Q: Here is the target, a DUF6265 domain-containing protein from the Telluria group: MRKQFLCGLVLASAGAIAHEAPIDKLTWLAGCWSHTGAEKGSVEMWTLPAGGTMLGVARTVKNGKTVEWEHTMIRETEPGIWAYVAKPSRQLEAAFPIKSIGEGEVIFENPQHDFPQRIIYKRDGADGIKARIEGVSKGKEKAFDYPMQRTQCPNGG

And here is the starting nanobody: QWQLVESGGGLVQAGGSLRLSCTASGFSVSDYQQAWYRQTAGNEREWVAFILPNGYTSYAKSVKGRFTISRDNAKNTVYLQMNSLKPEDTAVYYCATVYVEDGLTLRIHWGQGTPVTVSS

Predicted complex (target, then binder):
Amino acid sequence: MRKQFLCGLVLASAGAIAHEAPIDKLTWLAGCWSHTGAEKGSVEMWTLPAGGTMLGVARTVKNGKTVEWEHTMIRETEPGIWAYVAKPSRQLEAAFPIKSIGEGEVIFENPQHDFPQRIIYKRDGADGIKARIEGVSKGKEKAFDYPMQRTQCPNGG
Amino acid sequence: QWQLVESGGGLVQAGGSLRLSCTASGFSVSDYQQAWYRQTAGNEREWVAFILPNGYTSYAKSVKGRFTISRDNAKNTVYLQMNSLKPEDTAVYYCATVYVEDGLTLRIHWGQGTPVTVSS
């Protein structure tokens, strides 16, 4: 009687996910997005997680001109510390540590930032997301929602 | 004004377990990311685990499956349960709180540390 033991357990991908980086939960954010009714050329774009980062950029076009833009990274700023680091066109760079990550939702918060104090991304079906900024400005609570739909990336190709 | 005080360190045999505690004052542990770091002589501090305000946790590869971070909001205390300890887990363990200074700069508030020695 010949017994051949084939240990068929394949552990092919365990090492790649071993960090359990928070951005690995944010793959649903990756891609190119447009606001409903936004002028052609307006876009928000996010890379897939790689190298410990997700890179983002947003551009708002109105009347044929760029009126706002923003560079963003979601990254590990120090070992074990993850933040949304934003540089809007007319403001200083600011960091928003991750406050929460859940199923199809992430919240970044900087309670000491002028406005916003919270930046929220939430998945909205298979092809949608909603961005939201909220907080207190001049003593009043404010919130703005930016629903977006997945679109082809404006890659020139 | 912010204080983090670690306790529960000590000497333990390989394969054993130990629970570290970190009691905070001056702020609520539920409002900020809490983390554990560790440091061996001559090396930089190494991240071990964190817990976010909503309860999401993450672990360094070297400790995943053996260590568990948790939080008791009523006691304003963060825990690190360390199971299946190895000699290479020997270090000074530091509790840490992540916050933003001046609305712009990410900073870490550190505890004093609690030494852990794992013997063969």

With each chain numbered sequentially, how does this design sit?

A: All structures and binding effects here come from computed models of the complex, not from measurement. The binder's CDR2 lies along target residues Ile98 to Ile101 and reaches Lys25 and Trp82. CDR3 covers the target's Ile81 and Pro97 and extends to Asn110 and Gln112. Binder Gln33 and Tyr37 hydrogen-bond to the backbone of target Gly80 and Pro79, respectively, and binder Lys64 forms a salt bridge with target Glu20.

Q: What does alanine in place of Leu104 do in CDR3?

A: It is expected to enhance affinity. Leucine rests against target Ala94, whereas alanine only grazes target Asn110 and Gln112. Nearby, binder Val100 shifts from target Asn110 to Pro111 and Gln112, and the loop gives up some backbone hydrogen bonds. A small side chain may let the loop settle better. This mutant becomes the parent for further swaps.

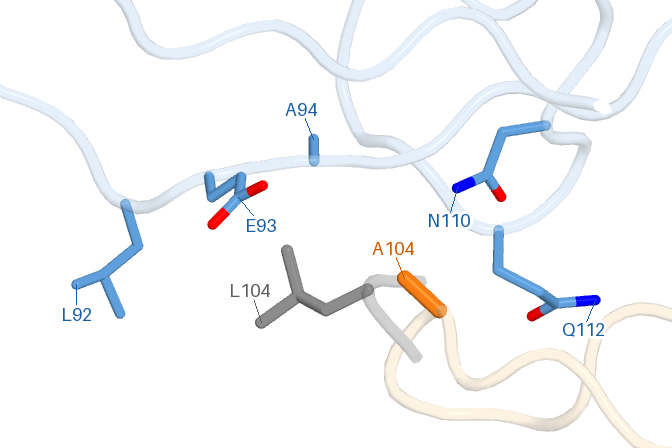
Alanine (orange) in place of Leu104 (gray), with target residues including Ala94, Asn110 and Gln112 in blue. Here and below, any dashes link polar atoms that lie close in one sampled model; the text goes by what most predictions agree on, which may be fewer bonds.

Q: What about isoleucine in place of Leu52 with tyrosine in place of Asn54, both in CDR2?

A: The pair is predicted to impair binding severely. In the parent, Leu52 lies against target Ile98, Lys99 and Ser100, while Asn54 hydrogen-bonds to target Ser100 and the Ile101 backbone. The mutant cannot be placed reliably. Altered branching or a bulky ring could spoil this fit, but neither swap can be singled out.

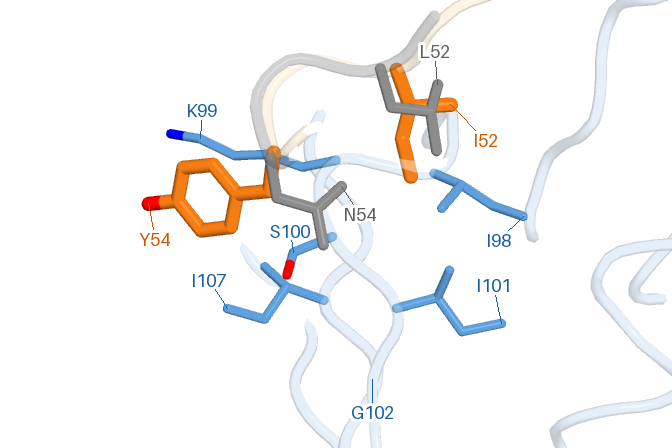
Isoleucine and tyrosine in place of Leu52 and Asn54, beside target Ile98 through Gly102.

Q: And lysine in place of Ser58, also in CDR2?

A: Expected affinity drops sharply. Serine hydrogen-bonds to the backbone of target Glu20, and with lysine the models find no dependable arrangement. A long, charged chain probably cannot stand in for a small hydroxyl so near the target backbone.

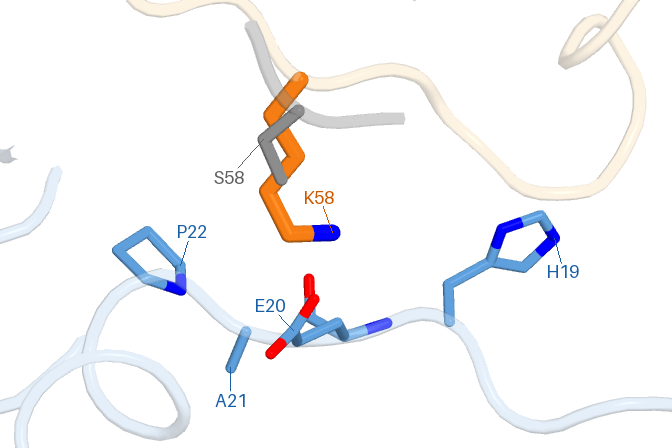
Lysine in place of Ser58, near target His19, Glu20, Ala21 and Pro22.

Q: How does methionine in place of Ala104 fare?

A: This swap is predicted to impair binding. Methionine reaches target Leu92, which alanine does not, but binder Val100 trades target Pro111 for Asn110. With both leucine and methionine behind alanine, this CDR3 position seems to prefer a small residue over extra hydrophobic contact.

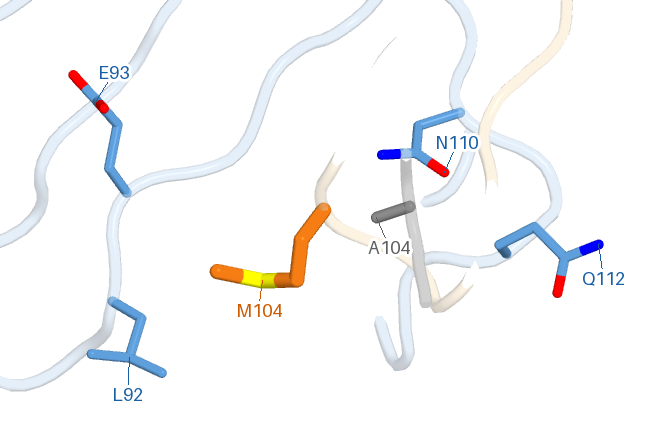
Methionine in place of Ala104, with target Leu92, Glu93, Asn110 and Gln112.

Q: What happens with tyrosine in place of Phe50 in CDR2?

A: It is expected to reduce affinity greatly. Phenylalanine nestles among target Pro22, Gly80 and Trp82, while the mutant's position on the target is uncertain. Tyrosine adds only a hydroxyl, so this largely nonpolar site may lack either room or a hydrogen-bond partner for it.

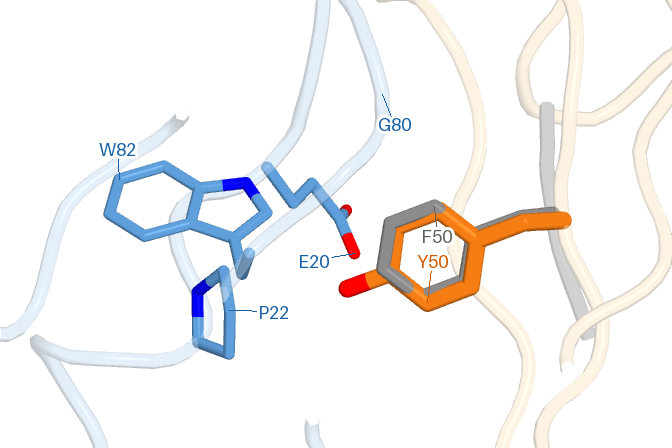
Tyrosine in place of Phe50, among target Glu20, Pro22, Gly80 and Trp82.

Q: And arginine in place of Tyr59, at the end of CDR2?

A: Predicted binding is essentially unchanged. Tyrosine has no lasting contact with the target, and arginine adds a salt bridge to target Glu20. The cost of taking charges out of water may offset their attraction. The parent keeps Tyr59.

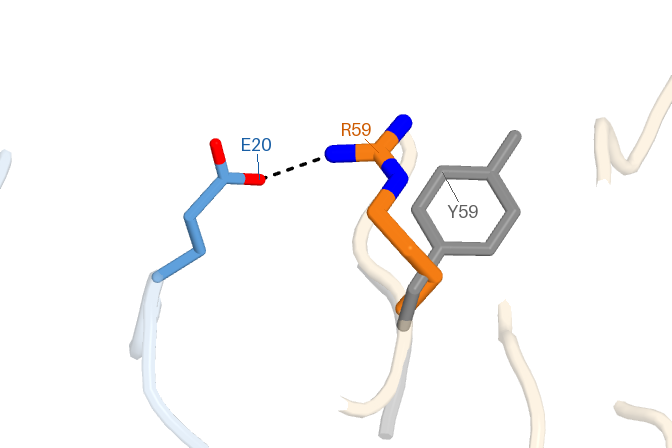
Arginine in place of Tyr59, with target Glu20.

Q: What does isoleucine in place of Tyr56 do in that loop?

A: A large loss of affinity is predicted. Tyrosine spans target Pro22, Lys25 and Ile101, and without it no trustworthy complex emerges. A shorter, branched side chain presumably cannot cover the surface that a flat ring does.

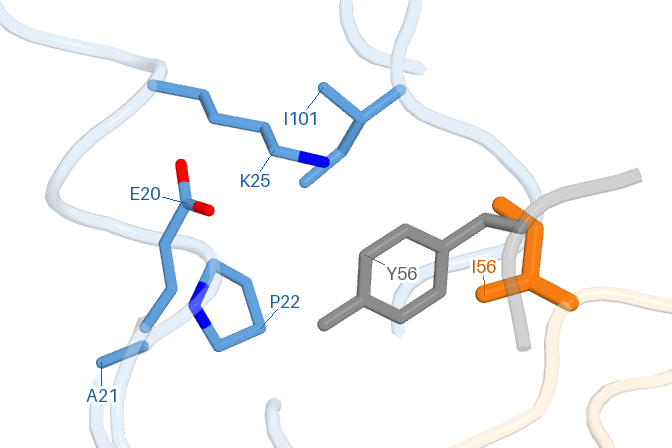
Isoleucine in place of Tyr56, near target Pro22, Lys25 and Ile101.

Q: How about leucine in place of Val100 in CDR3?

A: That is expected to reduce affinity. Valine touches target Pro97, Pro111 and Gln112. Leucine keeps Pro97 but exchanges the other two for Asn110. As both residues are hydrophobic, the difference probably lies in shape, with compact valine fitting this target loop better.

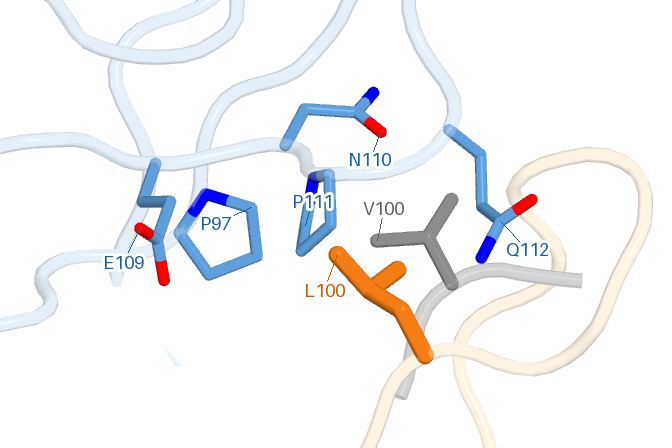
Leucine in place of Val100, with target Pro97 and Glu109 through Gln112.

Q: And leucine in place of Pro53 in CDR2?

A: Binding is predicted to weaken. Both residues lean on target Lys99, and leucine even adds a hydrogen bond between the two backbones. The contacts do not explain the loss, though proline's rigidity may help hold the loop in shape.

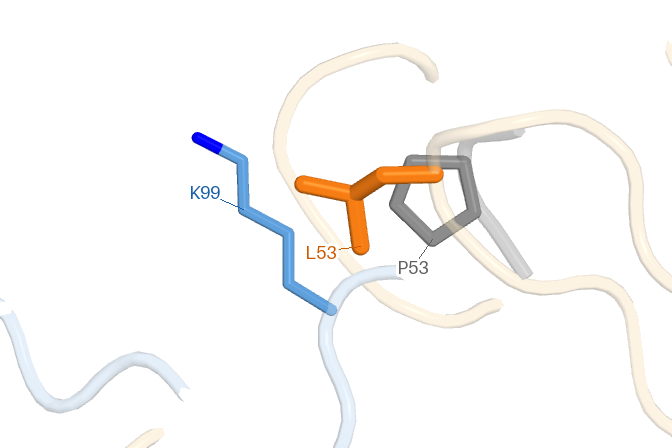
Leucine in place of Pro53, beside target Lys99.

Q: What about aspartate in place of Val98 with threonine in place of Val100?

A: Together they are expected to reduce affinity drastically. In the parent's CDR3, Val98 covers target Ile81 and Val100 meets target Pro97, Pro111 and Gln112. The mutant has no reliable docking. Putting a charge and a hydroxyl against mostly nonpolar surface is likely costly, though their shares cannot be separated.

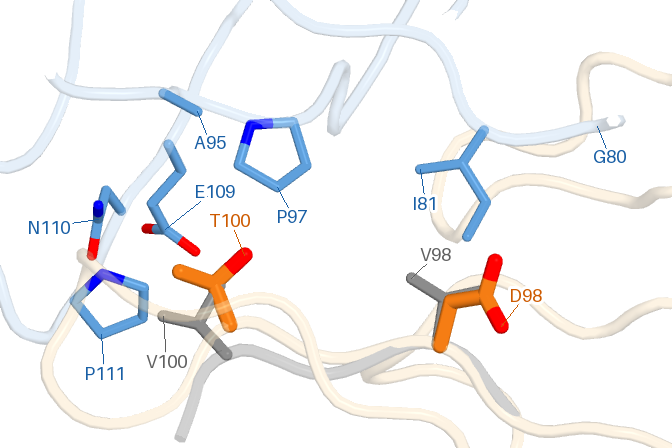
Aspartate and threonine in place of Val98 and Val100, overlaid on the parent's pose near target Ile81, Pro97 and Pro111.

Q: What comes of glycine in place of Tyr59?

A: It is predicted to impair binding. Neither residue holds a steady contact, yet binder Tyr56 loses target Pro22, and binder Ser58 loses its hydrogen bond to target Glu20. Since arginine is tolerated here, the likely trouble is glycine's flexibility, which could loosen its CDR2 neighbours.

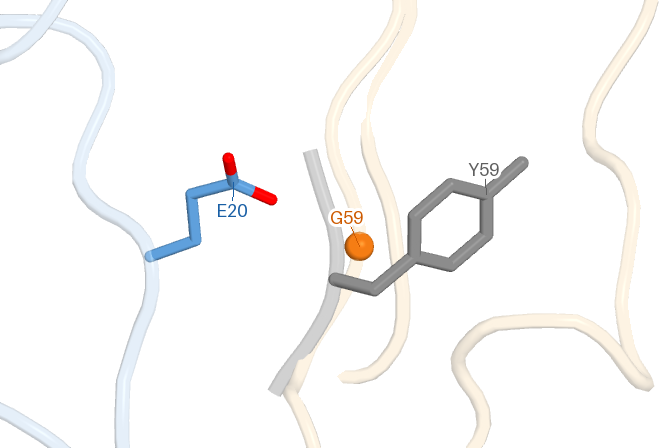
Glycine in place of Tyr59, with target Glu20.

Q: And histidine in place of Tyr56?

A: Predicted binding suffers badly. The parent's contacts with target Pro22, Lys25 and Ile101 give way to a complex too uncertain to interpret. A ring alone seems insufficient, perhaps because histidine's is smaller and more polar.

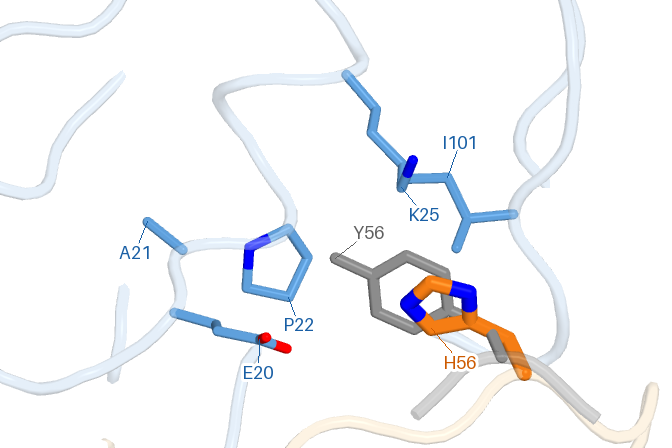
Histidine in place of Tyr56, near target Pro22, Lys25 and Ile101.

Q: What does isoleucine in place of Leu106 do in CDR3?

A: It is expected to enhance affinity greatly. The parent's leucine rests only on target Pro97, while isoleucine bridges Pro97 and Ile81. Binder Val100 also picks up target Asn110. The two side chains are the same size, so branching nearer the backbone seems to suit this hydrophobic patch. This mutant, with Ala104 and Ile106, is the new parent.

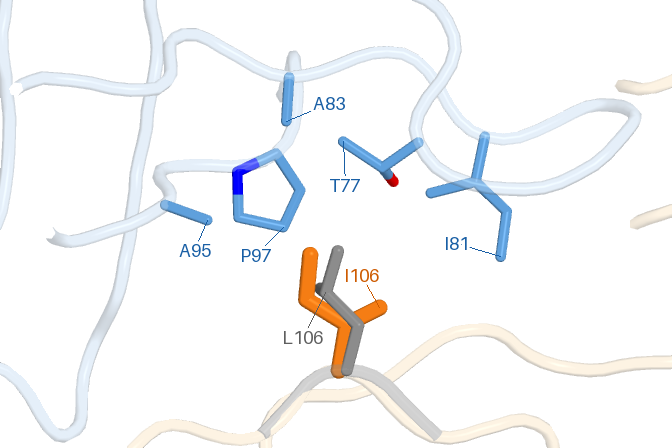
Isoleucine in place of Leu106, among target Thr77, Ile81, Ala83, Ala95 and Pro97.

Q: How about aspartate in place of Glu101 with leucine in place of Ile108, both in CDR3?

A: The pair is predicted to improve binding. Either acid only brushes target Gln112, and leucine sits on target Ile81 as isoleucine does. These contacts do not account for the gain, and neither swap can take the credit alone. Both carry forward into the parent.

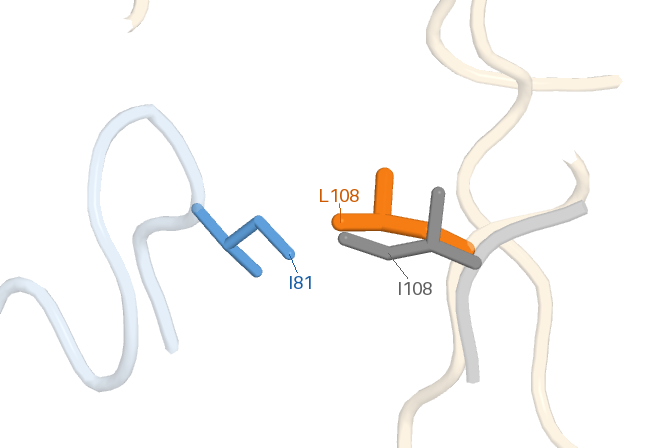
Leucine in place of Ile108, beside target Ile81.

Q: And phenylalanine in place of Tyr56 with tryptophan in place of Val100?

A: Lower affinity is expected. Both new residues keep their predecessors' target partners, but binder Leu52 loses target Ile98, and the Ala104 backbone in the binder loses a hydrogen bond to target Asn110. Tryptophan's bulk or the missing hydroxyl could be responsible. Unlike isoleucine or histidine at position 56, phenylalanine still allows a defined complex.

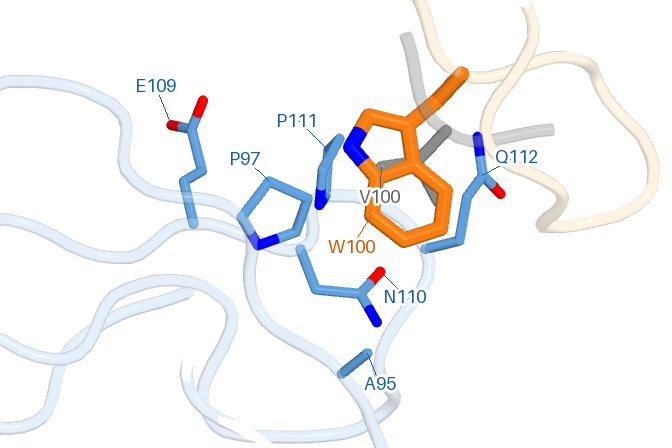
Tryptophan in place of Val100, with target Pro97, Asn110, Pro111 and Gln112.

Q: What happens with methionine in place of Leu52?

A: This swap is predicted to impair binding. Leucine lies across target Ile98, Lys99 and Ser100, whereas methionine retains only Ile98. Leucine's forked end probably covers this stretch better than a slender, flexible chain.

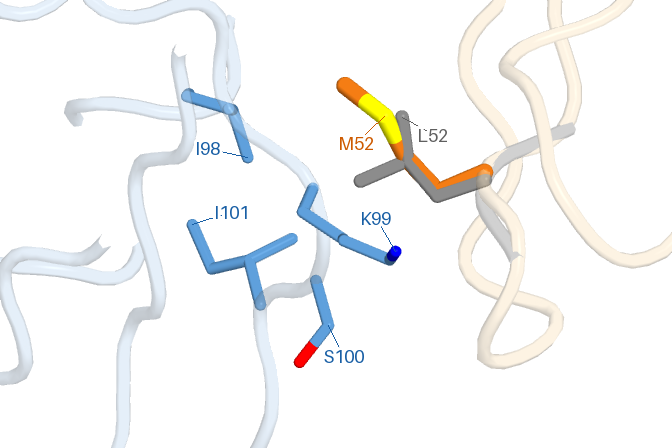
Methionine in place of Leu52, along target Ile98 through Ile101.

Q: And asparagine in place of Val100 with valine in place of Ile106?

A: They are expected to reduce affinity. Asparagine gains a hydrogen bond to the backbone of target Ala95 but lets go of Pro111. Valine still touches target Ile81 and Pro97. Binder Ala104 loses target Gln112, and its backbone bond to target Asn110 passes to binder Gly103. Both swaps remove nonpolar surface, so either could contribute.

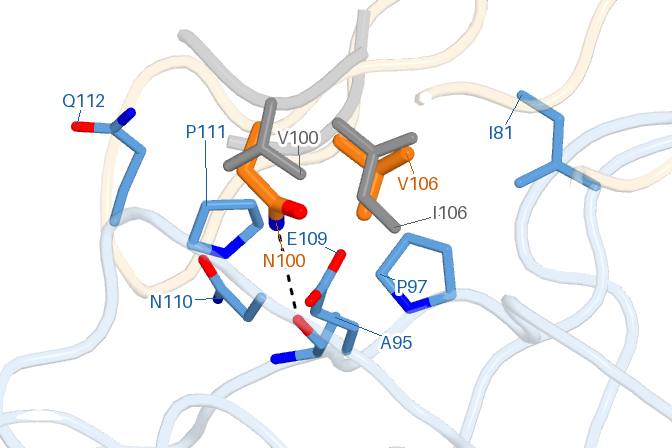
Asparagine and valine in place of Val100 and Ile106, near target Ile81, Ala95, Pro97 and Pro111.

Q: Which design comes out best overall?

A: The one carrying Asp101, Ala104, Ile106 and Leu108. Its interface is modelled with confidence, and it is predicted to bind far better than the start. Its sequence is: QWQLVESGGGLVQAGGSLRLSCTASGFSVSDYQQAWYRQTAGNEREWVAFILPNGYTSYAKSVKGRFTISRDNAKNTVYLQMNSLKPEDTAVYYCATVYVDDGATIRLHWGQGTPVTVSS

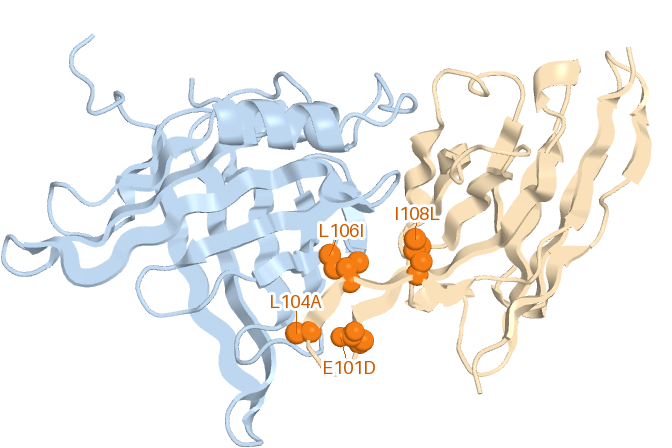
The final complex, with the target pale blue, the binder pale orange and the side chains that differ from the start as orange spheres.

Q: So what does this target want from a binder?

A: The predictions favor closely fitted hydrophobic side chains, edged with hydrogen bonds to the target backbone. In CDR2, that means Phe50 against target Gly80 and Trp82, Leu52 along target Ile98 to Ser100, and a large aromatic ring, as in Tyr56, across target Pro22, Lys25 and Ile101. They also favor keeping the binder's rigid Pro53 and small, polar Ser58, and probably Asn54.

In CDR3, they favor branched nonpolar residues over target Ile81, Pro97 and Pro111, supplied by binder Val98, Val100 and especially Ile106. Binder position 104 does best small, and Asp101 and Leu108 are supported only as a pair.

In the binder, they argue against a hydroxyl on Phe50, smaller residues at 56, lysine at 58, glycine at 59, bulk at 100 or 104, and making 98 and 100 polar together. An added salt bridge or hydrogen bond does not by itself improve predicted binding, and side-chain shape appears to matter more.